Reshaping a nanobody against a nitroreductase

The target is a nitroreductase from Bacteria candidate phyla, possibly one domain of it: MEKGGIIFFKTKKLDQIKNFYVENFDMEIFLDQKKCVILKYENLLLGFCDSDEVENSGVITFFYESKKEVEKKYEKLKKFITVDLKTNPYFKIYHFYIKDPEGRDVEVQHFLDKISEVC

The starting nanobody, numbered sequentially along its chain: QVQLVETGGGLVQAGGSLRLSCAASGNPFGEMNHGWYRQAPGKQRELVAAIFTEDDAIYADSVQGRFTISRDNAKNAVYLQMNSLTPEDTAVYFCNAFKFREGYRPPGDDYWGQGTQVTVSS

Predicted complex (target, then binder):
Amino acid sequence: MEKGGIIFFKTKKLDQIKNFYVENFDMEIFLDQKKCVILKYENLLLGFCDSDEVENSGVITFFYESKKEVEKKYEKLKKFITVDLKTNPYFKIYHFYIKDPEGRDVEVQHFLDKISEVC
Amino acid sequence: QVQLVETGGGLVQAGGSLRLSCAASGNPFGEMNHGWYRQAPGKQRELVAAIFTEDDAIYADSVQGRFTISRDNAKNAVYLQMNSLTPEDTAVYFCNAFKFREGYRPPGDDYWGQGTQVTVSS
């Protein structure tokens, strides 16, 4: 039995939000519970549950192994961009932000310094 | 809200110097980190230099030793002194003000000027 974490958000637009992350961030359906869907990308699990409310605080961050991969996402996601692509010198990351269809902040980044493996 | 206006760009011969100025208005100037970025035609915007709230500065490798970032909190201004310029420094230079993770919760406080052109002729 695997171990891990899931972050859940309430959504009013379950199918639309599911499709957004599958299509734009290569997420896969990990588990479909009808009321909720859990999506997976590498070590990230995001759950979205049908609700009368939207939870859109915080930041969902996807990181990639190169500046070029971030630039590919930047071009693909141009119409959603809310914070333009730049190097952030304090955190030493190359990144931009978008909003998803319900206004969640999503960050796309590359770490400029080498980082340790998670496990 | 913070508004940023760059001045000091222009045409200069290789080996020459320019000083860029960025006038900042709005509060809180002293609580922001600042940076200079540049964008050459057909390229992505790149970091040139940054200065943090404690006056620590960092520089891109390509400008280390030639450029100096500074700020004057009394004048709400950030400066970039550019020495030993080469044609590869030709770009539009943008002033930036930001907070950790780009401002309030979540990102959002990431302010840019409109840019000033620097052209270095050979």
């Amino acid at each position: 039995m695997e171990k891990g974490g899931i972050i859940f958000f309430k959504t009013k637009k379950l199918d639309q939000i599911k499709n957004f992350y599958v299509e734009n961030f290569d997420m896969e359906i990990f588990l479909d519970q009808k009321k909720c869907v859990i999506l997976k990308y590498e070590n990230l699990l995001l759950g979205f549950c049908d609700s009368d409310e939207v939870e859109n605080s915080g930041v969902i961050t996807f990181f990639y192994e190169s500046k070029k991969e971030v630039e590919k996402k930047y071009e693909k996601l141009k119409k959603f961009i809310t914070v333009d692509l730049k190097t952030n010198p304090y955190f030493k990351i190359y990144h931009f932000y978008i909003k998803d269809p319900e206004g969640r902040d999503v960050e796309v980044q590359h770490f400029l310094d080498k980082i340790s493996e998670v496990c | 809200q913070v508004q940023l206006v760059e001045t000091g760009g222009g045409l200069v011969q290789a080996g020459g110097s320019l000083r860029l100025s960025c006038a900042a208005s709005g509060n809180p100037f002293g609580e922001m980190n600042h940076g200079w970025y540049r964008q050459a035609p057909g390229k992505q915007r790149e970091l040139v230099a940054a200065i943090f709230t404690e006056d620590d500065a960092i520089y891109a490798d390509s400008v280390q030793g030639r450029f100096t970032i500074s700020r004057d909190n009394a004048k709400n201004a950030v400066y970039l002194q550019m020495n030993s310029l080469t044609p590869e420094d030709t770009a539009v230079y943008f002033c930036n003000a930001f907070k950790f993770r780009e401002g309030y919760r979540p990102p959002g406080d990431d302010y840019w000027g409109q840019g000033t052109q620097v052209t270095v002729s050979s």

Nothing here is measured: all structures and effects on binding are computed predictions.

What happens when the nanobody's Phe52 goes to Trp and Arg105 to Gly? Phe52, in CDR2, rests on target Pro89 and Tyr90, while Arg105, in CDR3, has no steady contact. Computed binding goes down, and the starting design remains the parent. The variant has no reliable pose. Tryptophan may be too bulky here, but the substitutions cannot be separated.

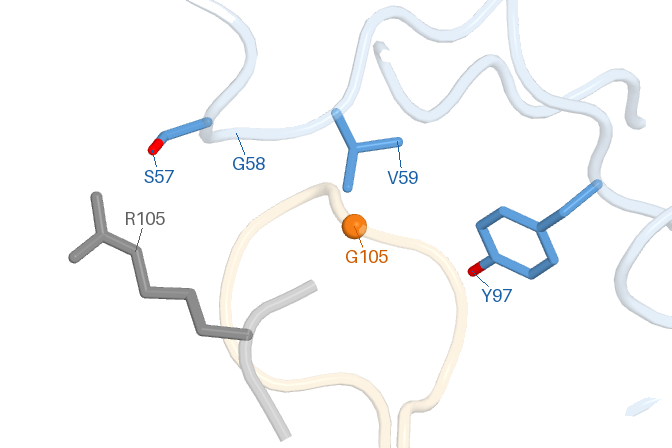
Arg105 to Gly, laid onto the parent's pose near target Gly58, Val59 and Tyr97, with the old side chain gray, the new one orange and target residues blue. Each close-up shows one of several predicted models, with close polar atoms joined by dashes; the text goes by what most predictions agree on, which may be fewer bonds.

How about Ile58 to Val, Arg101 to Tyr and Pro107 to Phe? Ile58, in CDR2, touches target Pro89; in CDR3, Pro107 meets target Tyr97 and Arg101 has no regular partner. The modelled interface is about as good, so the parent stays. Val58 only grazes target Pro89, Phe107 brushes target Asp105, and Tyr101 finds nothing. Contacts with target Phe91 and Val59 also fade, apparently at little cost.

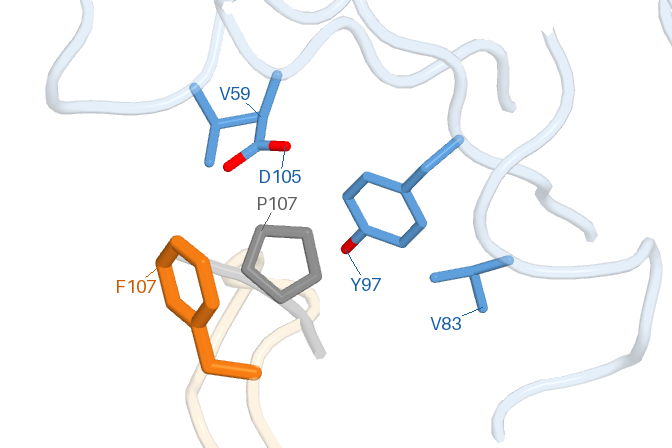
Pro107 to Phe, with target Val59, Val83, Tyr97 and Asp105.

What do Phe100 to Tyr and Glu102 to Asn do in CDR3? Phe100 lies against target Tyr90 and Phe91, and Glu102 makes no lasting contact. The pair is predicted to be harmless, but is not kept. Tyr100 retains both aromatic neighbors and hydrogen-bonds to target Asn88, while Asn102 stays unengaged. The nanobody's Pro106 leaves target Asp105, perhaps offsetting the new bond.

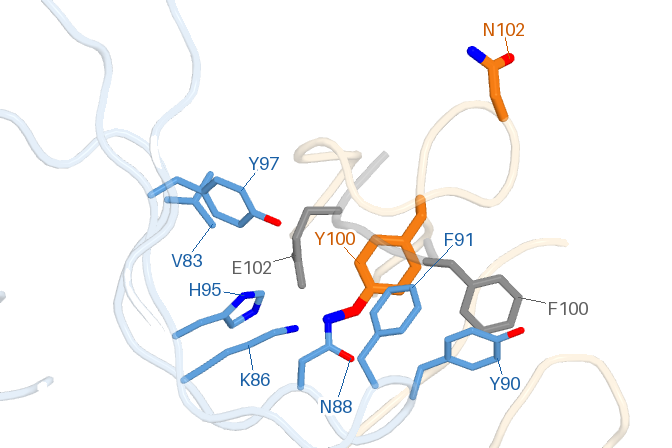
Phe100 to Tyr and Glu102 to Asn, with target residues including Asn88, Tyr90 and Phe91.

What follows from Ile58 to Gln with Asn96 to Ile? Ile58 packs against target Pro89, and Asn96, in CDR3, hydrogen-bonds to target Lys86. The modelled interface deteriorates, and both are dropped. No dependable pose emerges, but either could be responsible: one puts a polar group on a nonpolar contact, and the other removes a hydrogen-bond partner.

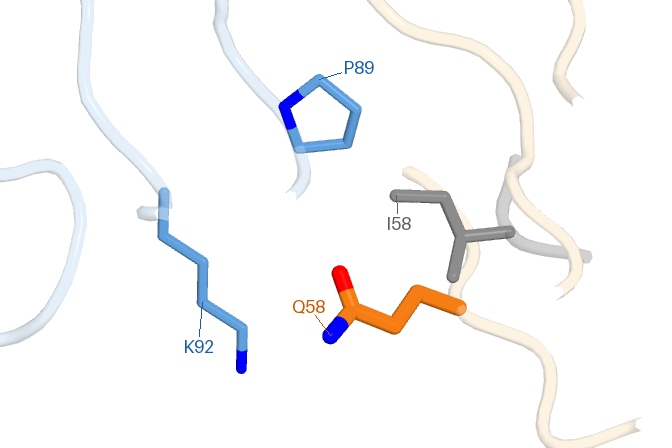
Ile58 to Gln, with target Pro89 and Lys92.

What does Pro107 to Ile do alone? The proline sits against target Tyr97. Computed binding is essentially unchanged, and the parent stands. Ile107 reaches target Tyr97 and Asp105, while neighboring Pro106 trades target Val59 and Asp105 for Phe91. This stretch of CDR3 seems to accommodate different nonpolar shapes.

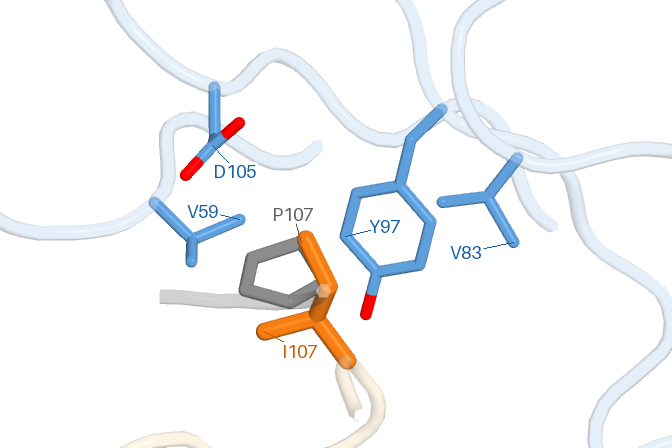
Pro107 to Ile, with target Val59, Val83, Tyr97 and Asp105.

How does CDR2 respond to Phe52 to Ile and Asp56 to Arg? Phe52 covers target Pro89 and Tyr90, whereas Asp56 has no stable partner. The modelled interface improves, making this variant the parent. Ile52 touches only target Tyr90, Arg56 remains free, and Pro106 loses target Asp105. The contacts do not explain the gain.

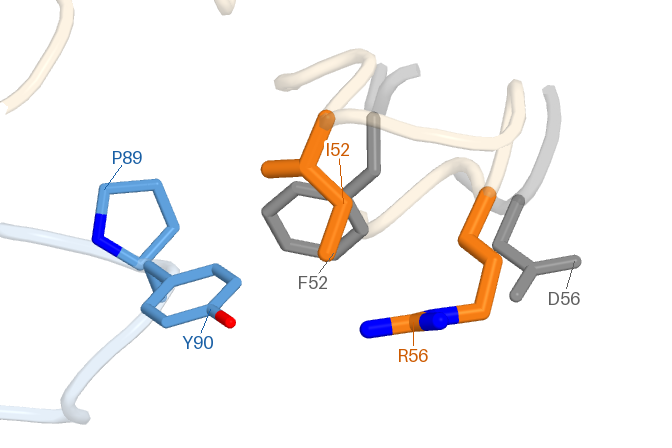
Phe52 to Ile and Asp56 to Arg, with target Pro89 and Tyr90.

What comes of Arg105 to Gly, Pro106 to Arg and Gly108 to Pro in CDR3? In this parent, Arg105 lies on target Phe91, forms a salt bridge with Glu107 and hydrogen-bonds to Gln109. Pro106 touches target Val59, and Gly108 has no steady contact. Computed binding goes up, and all three carry forward. Gly105 and Arg106 merely skim the target around Val59, but Pro108 settles on target Tyr97 and Tyr104 on target Phe91. Relocating glycine and proline probably reshapes the loop, though no single substitution can be credited.

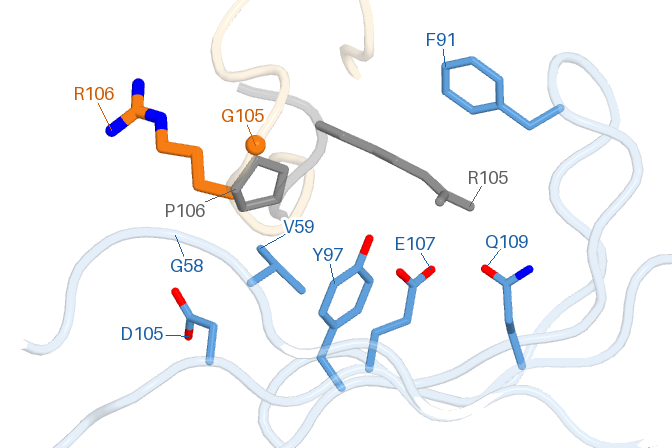
Arg105 to Gly and Pro106 to Arg, with target residues including Val59, Phe91, Glu107 and Gln109.

What about Ala50 to Pro, Phe100 to Gln and Asp110 to Glu? Ala50, in CDR2, meets target Pro89, and Phe100 meets target Tyr90 and Phe91. Asp110, in CDR3, touches target Val83 and pairs with Lys86. The combination is predicted to be very harmful and is discarded. With no trustworthy pose, the cause is uncertain: proline could distort its strand, glutamine gives up ring packing, and glutamate may misplace the charge.

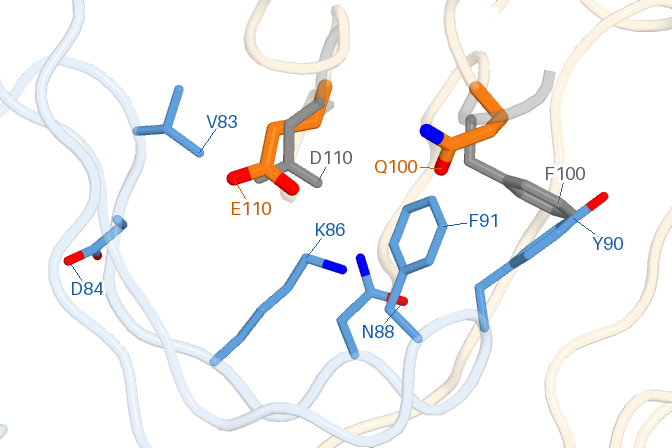
Phe100 to Gln and Asp110 to Glu, with target residues including Lys86, Tyr90 and Phe91.

How does Phe100 to Tyr fare by itself on this parent? The phenylalanine still contacts target Tyr90 and Phe91. The substitution is predicted to be helpful and joins the parent. Tyr100 keeps target Phe91 and hydrogen-bonds to Asn88, while the nanobody's Phe98 gains target Asn88 and Tyr90. The hydroxyl likely adds a polar anchor without sacrificing the ring. Its earlier neutral showing may reflect the different parent or the accompanying Asn102.

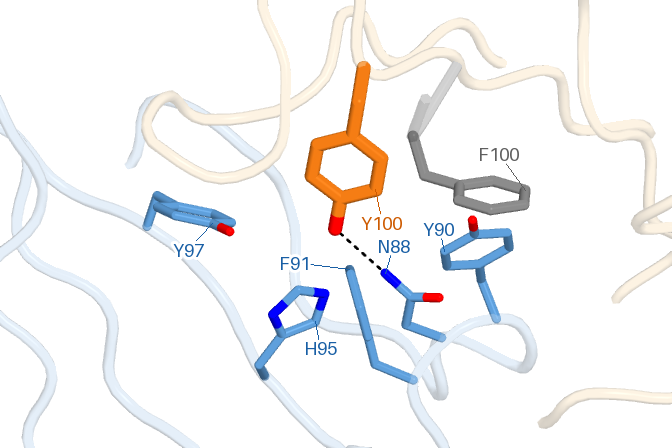
Phe100 to Tyr, with target residues including Asn88, Tyr90 and Phe91.

What if Tyr100 goes to Lys? The tyrosine engages target Asn88 and Phe91. Computed binding goes down sharply, so tyrosine stays. Lys100 holds no steady contact, Phe98 loses target Asn88 and Tyr90, and framework Arg45 loses its salt bridge to target Asp84. A flexible, charged chain seems a poor replacement for a ring that helps seat the nanobody.

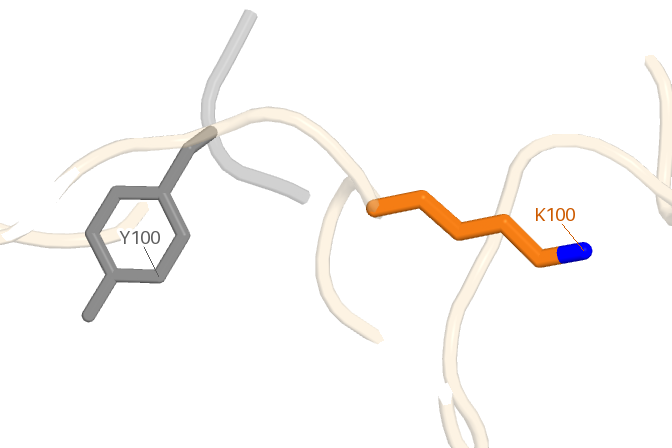
Tyr100 to Lys, with the parent laid onto the variant's pose and no target residue close enough to draw.

Where do Ala50 to Gln, Phe98 to Asp and Asp110 to Ala lead? Ala50 touches target Pro89, Phe98 in CDR3 spans target Asn88, Pro89 and Tyr90, and Asp110 meets target Val83 and Lys86. The modelled interface deteriorates badly, and the parent is retained. No convincing pose remains. Crowding at position 50, lost packing at 98 and removal of the salt bridge at 110 are all plausible causes.

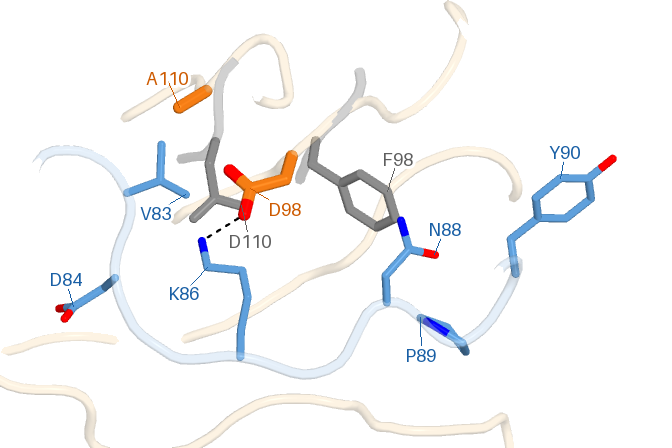
Phe98 to Asp and Asp110 to Ala, with target residues including Lys86, Asn88 and Pro89.

What is the effect of Phe98 to Leu with Tyr104 to Phe? Phe98 lies along target Asn88 to Tyr90, and Tyr104, also in CDR3, against target Tyr90 and Phe91. Computed binding drops steeply, and neither is adopted. The pose is too uncertain to read. Leucine may give up packing with no polar bond in return, or the hydroxyl at 104 may matter to this loop.

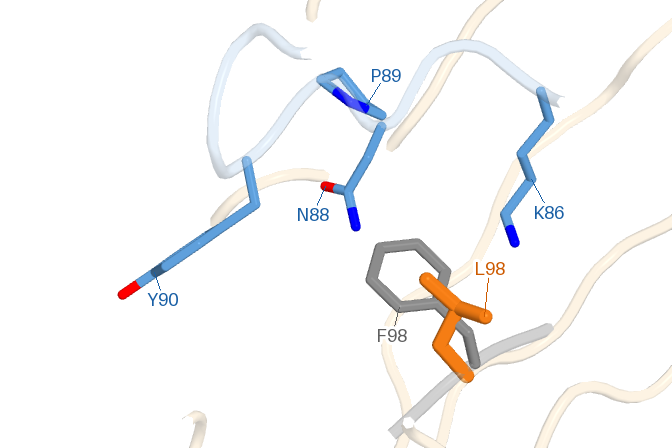
Phe98 to Leu, with target Lys86, Asn88, Pro89 and Tyr90.

How do Ala50 to Ser, Tyr100 to Gln and Arg106 to Tyr play out? Ala50 contacts target Pro89, Tyr100 holds target Asn88 and Phe91, and Arg106 grazes target Val59. Together they are predicted to be harmful, leaving the parent in place. Ser50 keeps its contact, and Tyr106 packs against target Gly58 and Val59, with new backbone hydrogen bonds linking the loop to target Tyr97. Gln100 still touches target Phe91 but lacks the ring and the bond to Asn88, a loss that may outweigh those gains.

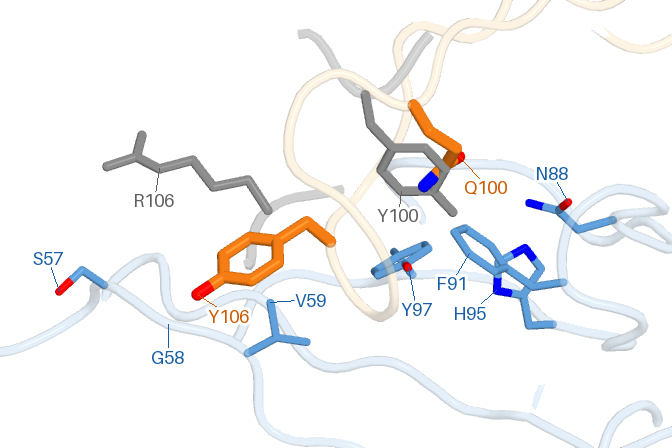
Arg106 to Tyr and Tyr100 to Gln, with target residues including Val59, Asn88, Phe91 and Tyr97.

What results from Gly30 to Ser, Phe98 to Glu and Tyr104 to Arg? Gly30, in CDR1, has no steady contact, while Phe98 covers target Asn88 to Tyr90 and Tyr104 meets target Tyr90 and Phe91. The modelled interface improves, and this becomes the parent. Ser30 stays unengaged. Glu98 forms a salt bridge with target Lys86 and a hydrogen bond to Asn88. Arg104 lies on target Phe91 and bonds with Glu107 and Gln109, as Arg105 once did. Matching the target's charges probably repays the lost rings, though the individual shares are unknown.

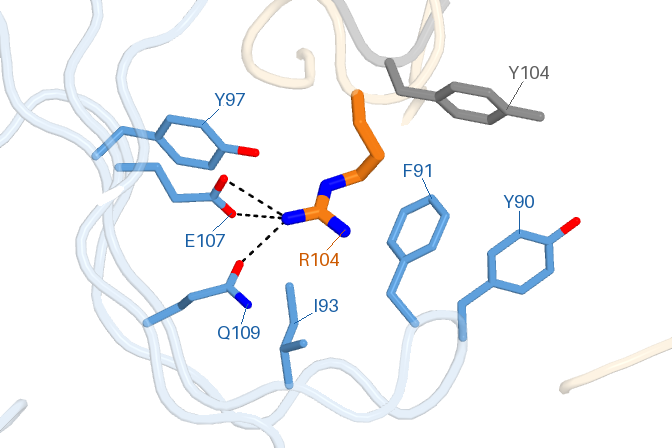
Tyr104 to Arg, with target residues including Phe91, Glu107 and Gln109.

And Arg104 to Leu alone? The arginine contacts target Phe91, Glu107 and Gln109. Computed binding goes down, so arginine is kept. Leu104 finds no steady partner, and although Arg106 takes over the salt bridge to target Glu107, Pro108 slips off target Val83. Arginine's reach and polar tip appear to matter here.

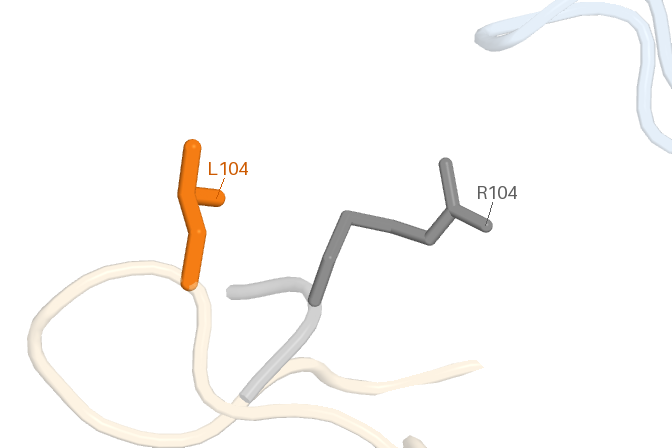
Arg104 to Leu, with the parent laid onto the variant's pose and no target residue near enough to show.

What do Asn33 to Ile, Ile58 to Val and Gly105 to Lys bring? Asn33, in CDR1, touches target Tyr90, Ile58 meets target Pro89, and Gly105 skims target Gly58 and Val59. The set is predicted to be harmful and is not kept. Ile33 and Lys105 make much the same contacts as before, Val58 scarcely reaches target Pro89, and Pro108 loses target Val83. Thinner packing or a less flexible loop might be responsible.

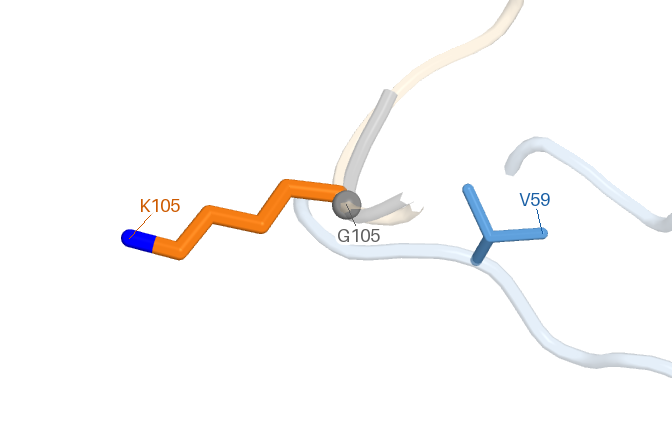
Gly105 to Lys, with target Val59.

The best design overall is the variant that introduced Ser30, Glu98 and Arg104. It also carries Ile52, Arg56, Tyr100, Gly105, Arg106 and Pro108, and its confidently modelled interface is predicted to be far better than the starting one.

Its sequence: QVQLVETGGGLVQAGGSLRLSCAASGNPFSEMNHGWYRQAPGKQRELVAAIITEDRAIYADSVQGRFTISRDNAKNAVYLQMNSLTPEDTAVYFCNAEKYREGRGRPPDDYWGQGTQVTVSS

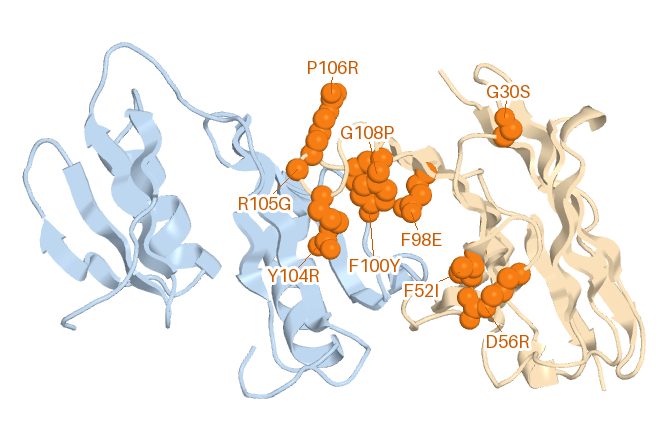
The final complex, with the target pale blue, the nanobody pale orange and side chains that differ from the start as orange spheres.

The predictions favor a binder built around the target's stretch from Lys86 to Phe91. Target Lys86 suits acidic and polar partners, here Glu98, Asp110 and Asn96, flanked by the framework rings of Tyr37 and Trp112. Target Pro89 takes compact nonpolar side chains: Leu47, Ala50, Ile52 and Ile58. Framework Arg45 pairs with target Asp84, and Pro107 and Pro108 cover target Tyr97.

Single substitutions give the firmest guidance. Position 100 favors tyrosine, which packs on target Phe91 while bonding to Asn88, and position 104 favors arginine, which reaches target Glu107 and Gln109. The predictions argue against lysine at 100 and leucine at 104. More tentatively, since these changes came in groups, they discourage extra bulk at 50 and 52 and stripping target Lys86 of its polar partners.